User: What is the target, and where does the binder sit?

Reply: It is a DUF4332 domain-containing protein from Candidatus Woesearchaeota, possibly just one domain of it. The site combines helical surface with neighboring loops. All structures and outcomes here are computed, and none has experimental support.

User: The target sequence is MNILKINTLAEAEKAMKEIGVSTEGIEQMKKKAIHKVIKLKGLDIRAANILKQQILSIGGDLACSKKASMLKGNKTDAILMGTLKQYEQLIPKLEKQPYGLQKIKEKLKSILI

The starting nanobody is EVQLVESGGGTVQPGGSLRLSCEVSGTISSKFLMGWDRQAPGKQRELVATIYSDGDISYADSVKGRFAISRDKDKNTVYLEMNNLKPEDTAVYYCDVFQYNLRLGEFVDSWGQGTQVTVSS

Predicted complex (target, then binder):
Amino acid sequence: MNILKINTLAEAEKAMKEIGVSTEGIEQMKKKAIHKVIKLKGLDIRAANILKQQILSIGGDLACSKKASMLKGNKTDAILMGTLKQYEQLIPKLEKQPYGLQKIKEKLKSILI
Amino acid sequence: EVQLVESGGGTVQPGGSLRLSCEVSGTISSKFLMGWDRQAPGKQRELVATIYSDGDISYADSVKGRFAISRDKDKNTVYLEMNNLKPEDTAVYYCDVFQYNLRLGEFVDSWGQGTQVTVSS
């Protein structure tokens, strides 16, 4: 087995095409091959906890301080972890969420372009 | 489900005082925060004052020393005493309960319709 270094959708498509994955299969899977670790600054602690529960439900994760996870303090930095496919699935889950999550939704959309 | 009823908003002169009340009905879990947010026209909703489940209290810097939050557990009511009010305190004030619901396995937020506070000459 070989560990591949795939950092872009184009690289994922090329690797999948070389092993004979169908065009339809590539479109469904290529975003699963790209993982992004995103730092979020100054989140409302309610937003951080909502974001964590939503990304956890689809197989990603969010790291925040112990204080934020215990609902202490007002703000927290956070590290969001997931594939581009998981972020695509996360976006509709944030559509009507309060506490500044609409701005996070829009930033995630820009990453998927 | 938690229901929230806010009262005590109104119009006051600069330097005036108001007391907001929030009656909370329903079950509150052991992992929660409750308090007051506000939203001024054209601005994002901001946290104003919070009571944590352990009884600790925090305030936004802009209201520290002027506002006081308290809770009456027997009446299940949250209060916000607002003193030395300024024009920049003009906003809709929302009572909020954010808690972990054990039956659902997730955080749930509840808030009221808001009460208008207007500080003007």

Numbering is sequential along each chain. How do they meet?

Reply: Binder Asp37 and Asp96 form salt bridges with target Arg46. Phe98 and Phe107, in the binder's CDR3, cover a patch around target Asn49 and Leu71, while CDR2 lies along the target loop from Leu71 to Asn74. This design is the first baseline.

User: If L33F+D56P+D96S+E106D goes into the binder, is the complex more or less stable?

Reply: Much less stable, by prediction. No reliable pose emerges, so causes are guesses. Serine drops the charge that binder Asp96 offers target Arg46, and phenylalanine may crowd the space binder Leu33 fills beside target Ile45.

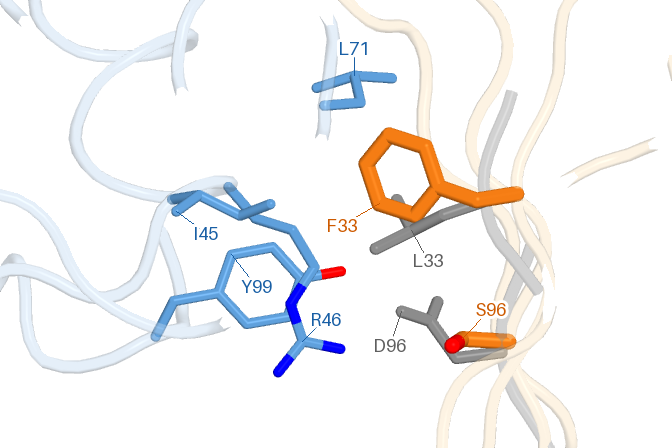
L33F and D96S near target Ile45, Arg46 and Tyr99, on the earlier pose, with old side chains gray, new ones orange and target residues blue. The close-ups each come from a single predicted structure, whose polar contacts are dashed; some don't hold up in repeat predictions, and the text doesn't count them.

User: Does L33K+E106I+F107L+D109A help or hurt?

Reply: It is predicted to hurt, and the placement is again uncertain. Binder Lys33 would put a positive charge near target Arg46, and Leu107 lacks the ring that rests on target Asn49, Gln53 and Leu71. Either could matter.

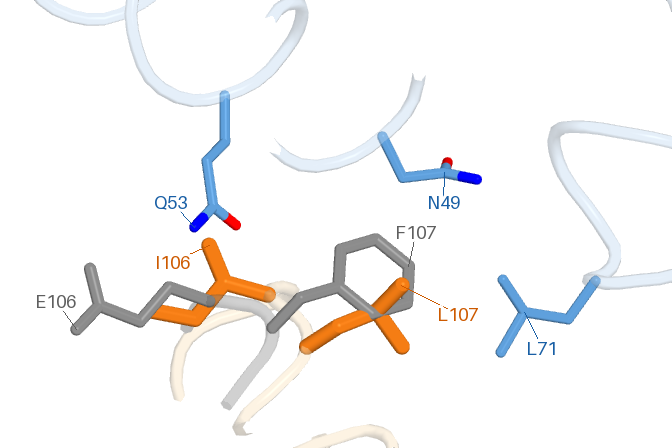
F107L and E106I on the earlier pose, near target Asn49, Gln53 and Leu71.

User: Does Y52W+D56N+F98V hurt binding?

Reply: Yes, predicted binding suffers badly, with no trustworthy pose. Valine is probably too short to replace binder Phe98, which reaches target Arg46, Asn49, Ile50, Leu71 and Tyr99, though the bulkier Trp52 in CDR2 may also interfere.

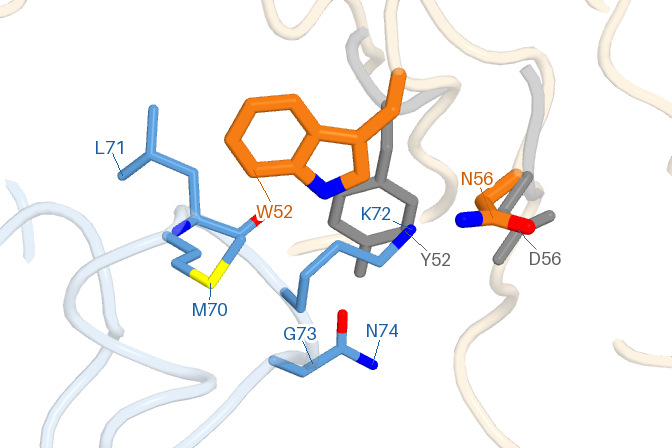
Y52W and D56N on the earlier pose, beside the target loop from Met70 to Asn74.

User: Would the nanobody bind better or worse after F32M+E106L+F107Y?

Reply: Better, in the prediction, and this mutant becomes the baseline. Binder Tyr107 keeps its backbone hydrogen bond to target Gln53 and, now bearing a hydroxyl, also bonds to the backbone of target Ser69. Leu106 settles against Gln53, which glutamate only grazed, while Met32 makes no lasting contact. The pose shifts, so target Arg46 trades binder Asp37 for Thr50. No single edit can take the credit.

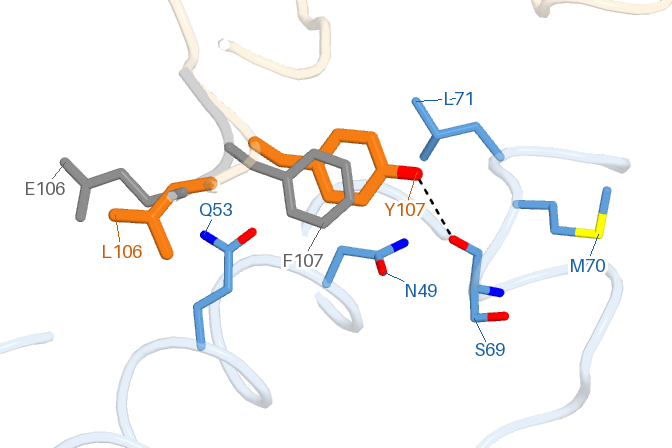
F107Y and E106L with target Asn49, Gln53, Ser69 and Leu71.

User: Would the T50A+S53A+L106D+D109I mutant lose grip on the target?

Reply: Yes, its modelled grip loosens greatly. The alanines remove hydrogen bonds from binder Thr50 to target Arg46 and from binder Ser53 to the target Leu71 backbone. Binder Tyr107 also loses its bond to target Gln53. Ile109 reaches target Ile50, but that apparently cannot compensate.

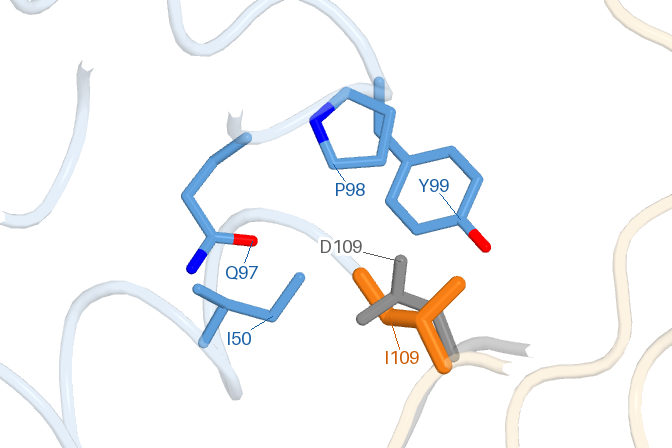
D109I with target Ile50, Pro98 and Tyr99.

User: Is the complex more or less stable with T50E+S53L+D54N+F98Y?

Reply: It is predicted to be far less stable, with no dependable pose. The binder gives up the same Thr50 and Ser53 hydroxyls, and Tyr98 brings a polar group toward target Ile50 and Leu71, where it may be unwelcome.

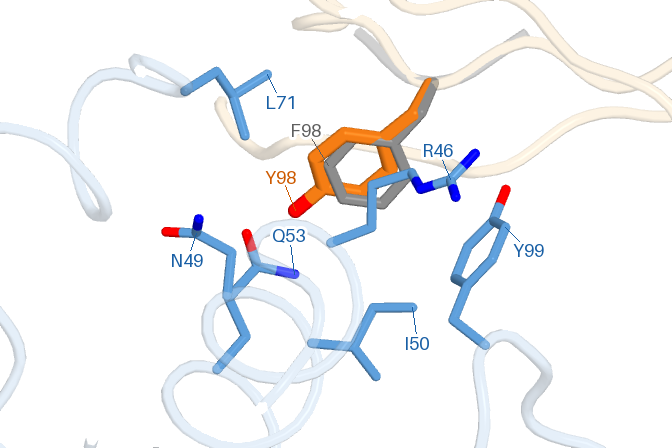
F98Y on the earlier pose, among target Arg46, Ile50, Leu71 and Tyr99.

User: Does L33Y+Y52E+F98Y+D109V help or hurt?

Reply: It hurts a great deal, computationally. In a shifted pose, binder Tyr33 and Glu52 both engage target Lys72. However, position 33 leaves target Ile45 and Arg46, and binder Tyr98 no longer reaches target Ile50 or Tyr99. New polar contacts seem a poor exchange for that packing.

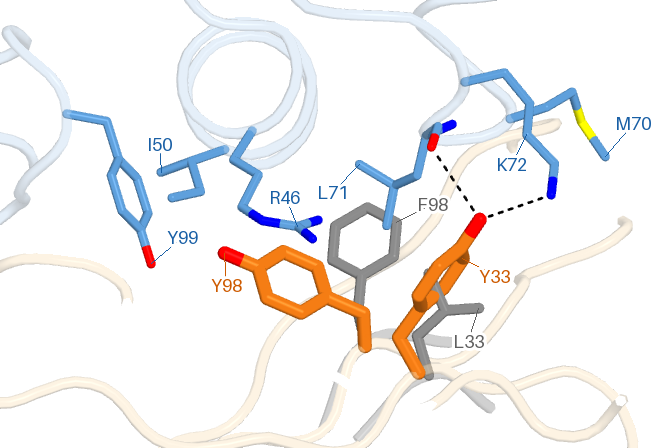
F98Y and L33Y near target Arg46, Leu71 and Lys72, with the old binder laid onto the new pose.

User: Does Y52S+D56E+Y100L+G105N hurt binding?

Reply: No, it is predicted to help, and becomes the baseline. Binder Glu56, longer than aspartate, trades a hydrogen bond to target Asn74 for a salt bridge with target Lys67 and contact with Lys72. Asn105 adds a backbone hydrogen bond to target Gln53, which Leu100 just brushes. Ser52 surrenders the tyrosine's contacts with target Asp44, Ile45 and Asn74, but its small size may let the loop resettle. The pose moves, restoring binder Asp37's bridge to target Arg46 as Thr50 lets go.

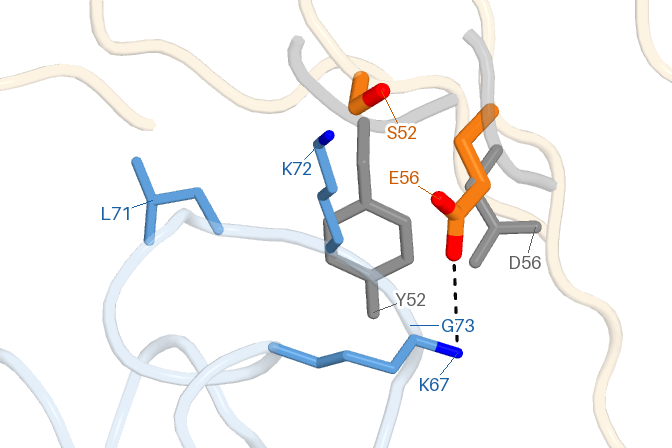
Y52S and D56E near target Lys67, Leu71, Lys72 and Gly73, with the old binder laid onto the new pose.

User: Would it bind better or worse after E56D+S58D+N105G+Y107F?

Reply: Worse, the prediction says. Binder Asp56 pairs with target Lys72 instead of Lys67, and Gly105 loses the bond to target Gln53. Binder positions 58 and 59 both lose hydrogen bonds to target Asn74. Phe107 keeps its backbone bond to Gln53, so the cost may lie mostly elsewhere.

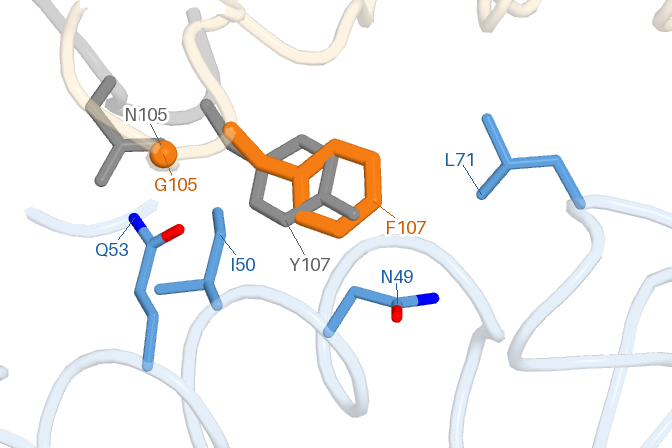
Y107F and N105G with target Asn49, Ile50, Gln53 and Leu71.

User: Would D96Q+L106Y+Y107H loosen its grip?

Reply: Yes, the predicted grip is much looser. Binder Gln96 still hydrogen-bonds to target Arg46 and Tyr99, but cannot form a salt bridge. Tyr106 picks up a backbone bond to target Gln53, while His107 leaves Asn49 and Gln53 for target Ile50 and Gln97. The lost charge and the displaced ring are both plausible causes.

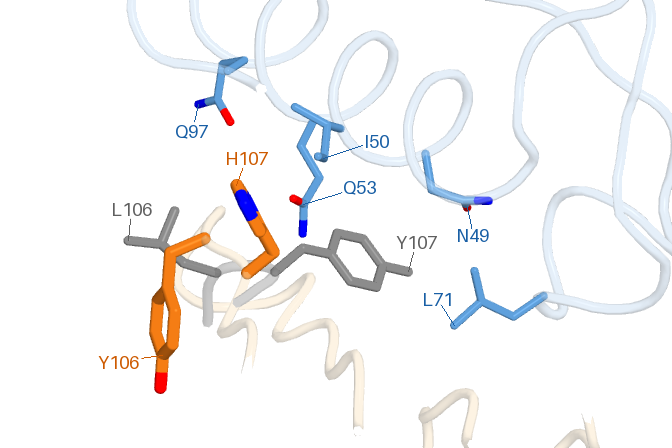
Y107H and L106Y with target Asn49, Ile50, Gln53 and Gln97.

User: Does D54E+E56Y+F98V+N105L make the complex more or less stable?

Reply: Far less stable, as modelled, and the pose is unresolved. Tyr56 lacks the charge that pairs with target Lys67, and Val98 again shrinks the binder's central hydrophobic side chain.

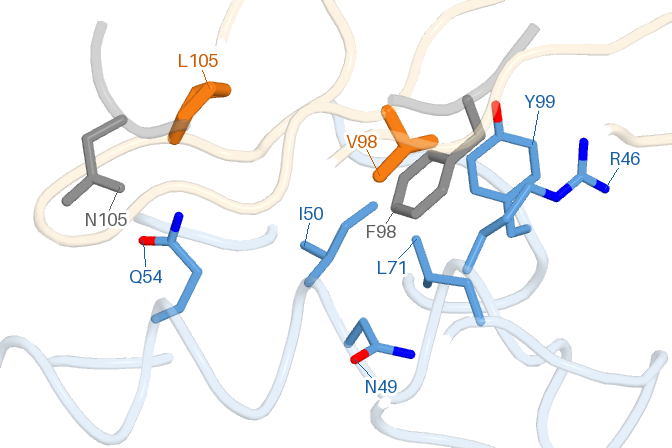
F98V and N105L with target Arg46, Ile50, Gln54, Leu71 and Tyr99.

User: Does I57T+N101S+L102P+L104T help or hurt?

Reply: It helps in the prediction, making this mutant the baseline. None of these binder residues touches the target consistently, before or after, so contacts do not explain it. Proline might stiffen CDR3, but that is speculation.

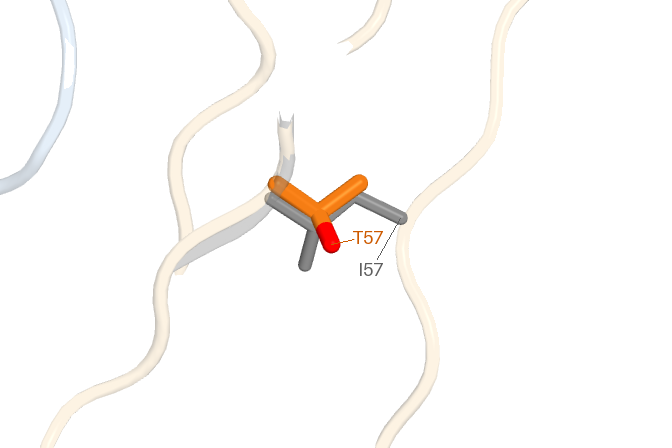
I57T, with no target residue close enough to draw.

User: Does L33I+E56Q+S58K+Y107I hurt binding?

Reply: Yes, predicted binding falls sharply. Binder Ile33 and Ile107 keep their predecessors' partners, but neutral Gln56 loses the bridge to target Lys67. Lys58 trades target Asn74 for a salt bridge with target Asp44, and the shifted pose separates binder Asp37 from target Arg46. The rearranged charge pairing seems the likelier problem.

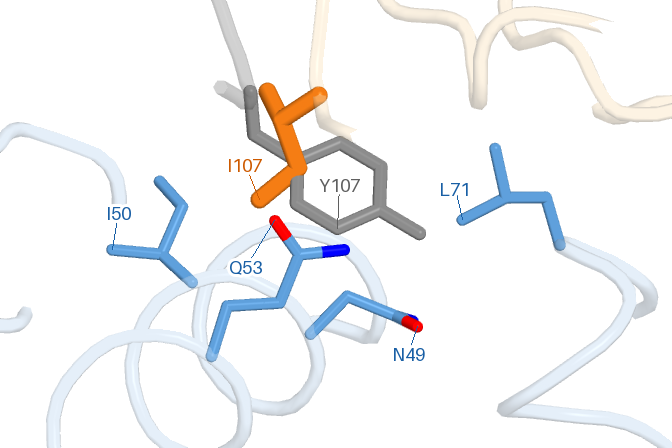
Y107I with target Asn49, Ile50, Gln53 and Leu71.

User: Would it bind better or worse after D54Q+S58Y+Y107S?

Reply: Much worse, by prediction. Binder Ser107 loses the tyrosine's hold on target Asn49, Ile50 and Gln53. Gln54 cannot bridge to target Lys72, and binder Glu56 switches to that lysine, abandoning Lys67. Tyr58 lacks serine's hydrogen bond to target Asn74. Both CDR2 and CDR3 appear to suffer.

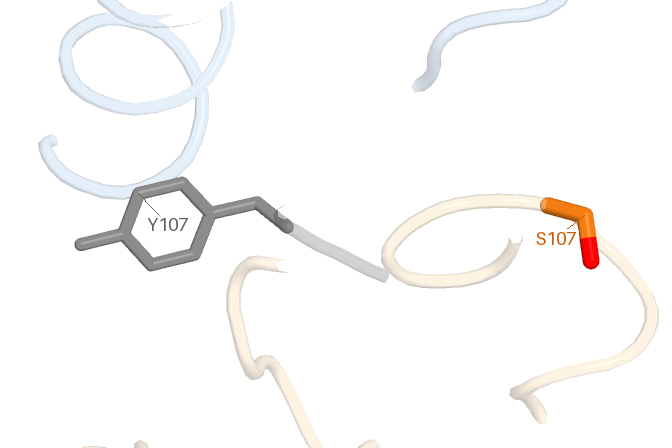
Y107S, with the old binder laid onto the new pose and no target residue close enough to draw.

User: Would the S52V+F98Y+Y107S mutant lose grip?

Reply: Yes, a large loss is expected. Binder Tyr98 keeps phenylalanine's partners this time and Val52 gains target Leu71, but Ser107 again makes no lasting contact. The pose shifts, bringing binder Asp37 close to target Asp44, where the like charges probably repel.

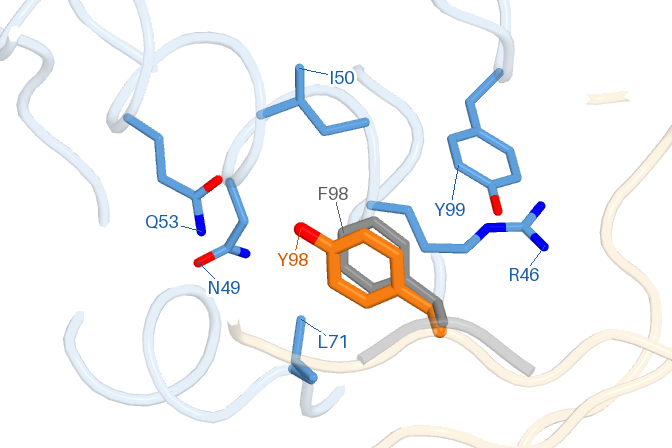
F98Y with target Arg46, Asn49, Ile50, Leu71 and Tyr99.

User: With L33S+Y59L+F98L, is the complex more or less stable?

Reply: Less stable, in the prediction. Binder Ser33 loses target Ile45 and Arg46, and Leu98 loses target Asn49 and Leu71. Leu59 keeps its bond to target Asn74, which uses the binder's backbone. Thinner packing at 33 and 98 is the likely cost.

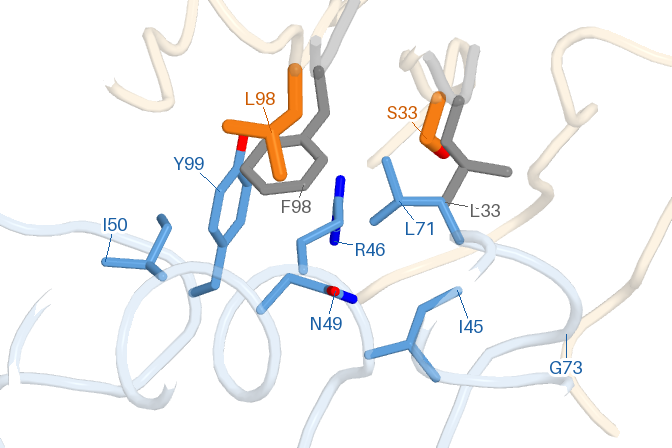
F98L and L33S with target Ile45, Arg46, Asn49 and Leu71.

User: Which design comes out best overall?

Reply: The one combining F32M+E106L+F107Y, Y52S+D56E+Y100L+G105N and I57T+N101S+L102P+L104T. It is predicted to bind far better than the start, with a confidently modelled interface.

Its sequence is EVQLVESGGGTVQPGGSLRLSCEVSGTISSKMLMGWDRQAPGKQRELVATISSDGETSYADSVKGRFAISRDKDKNTVYLEMNNLKPEDTAVYYCDVFQLSPRTNLYVDSWGQGTQVTVSS

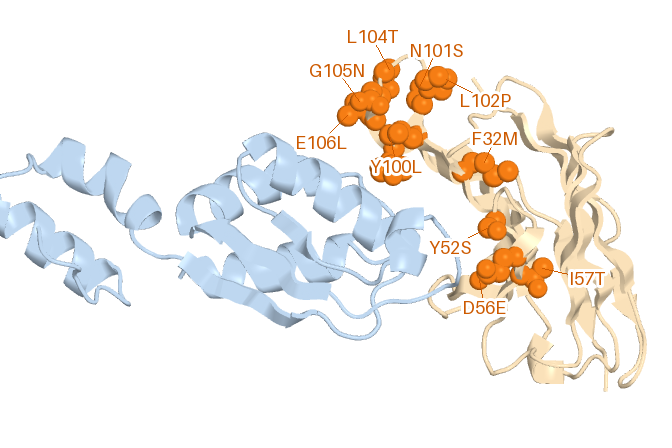
The final complex, with the target pale blue, the binder pale orange and side chains that differ from the start as orange spheres.

User: What does this target want from a binder?

Reply: The predictions favor a hydrophobic center with acidic partners for the target's basic residues. Binder Phe98 spans target Arg46, Asn49, Ile50, Leu71 and Tyr99, with Leu33 against target Ile45, Arg46 and Leu71. Tyr107 covers target Asn49, Ile50 and Gln53, and the binder backbone at 105 and 107 bonds to Gln53. Binder Asp37 and Asp96 pair with target Arg46, Asp54 with target Lys72, and the longer Glu56 with target Lys67. Small hydroxyl-bearing residues at binder positions 50, 52 and 58 suit the target loop from Lys72 to Asn74.

The predictions disfavor replacing binder Leu33 or Phe98, losing the six-membered ring at 107, or neutralizing the acids at 54, 56, 96 and 109, the last of which rests against target Pro98 and Tyr99. Every mutant carries several edits, so these preferences are inferences from recurring patterns.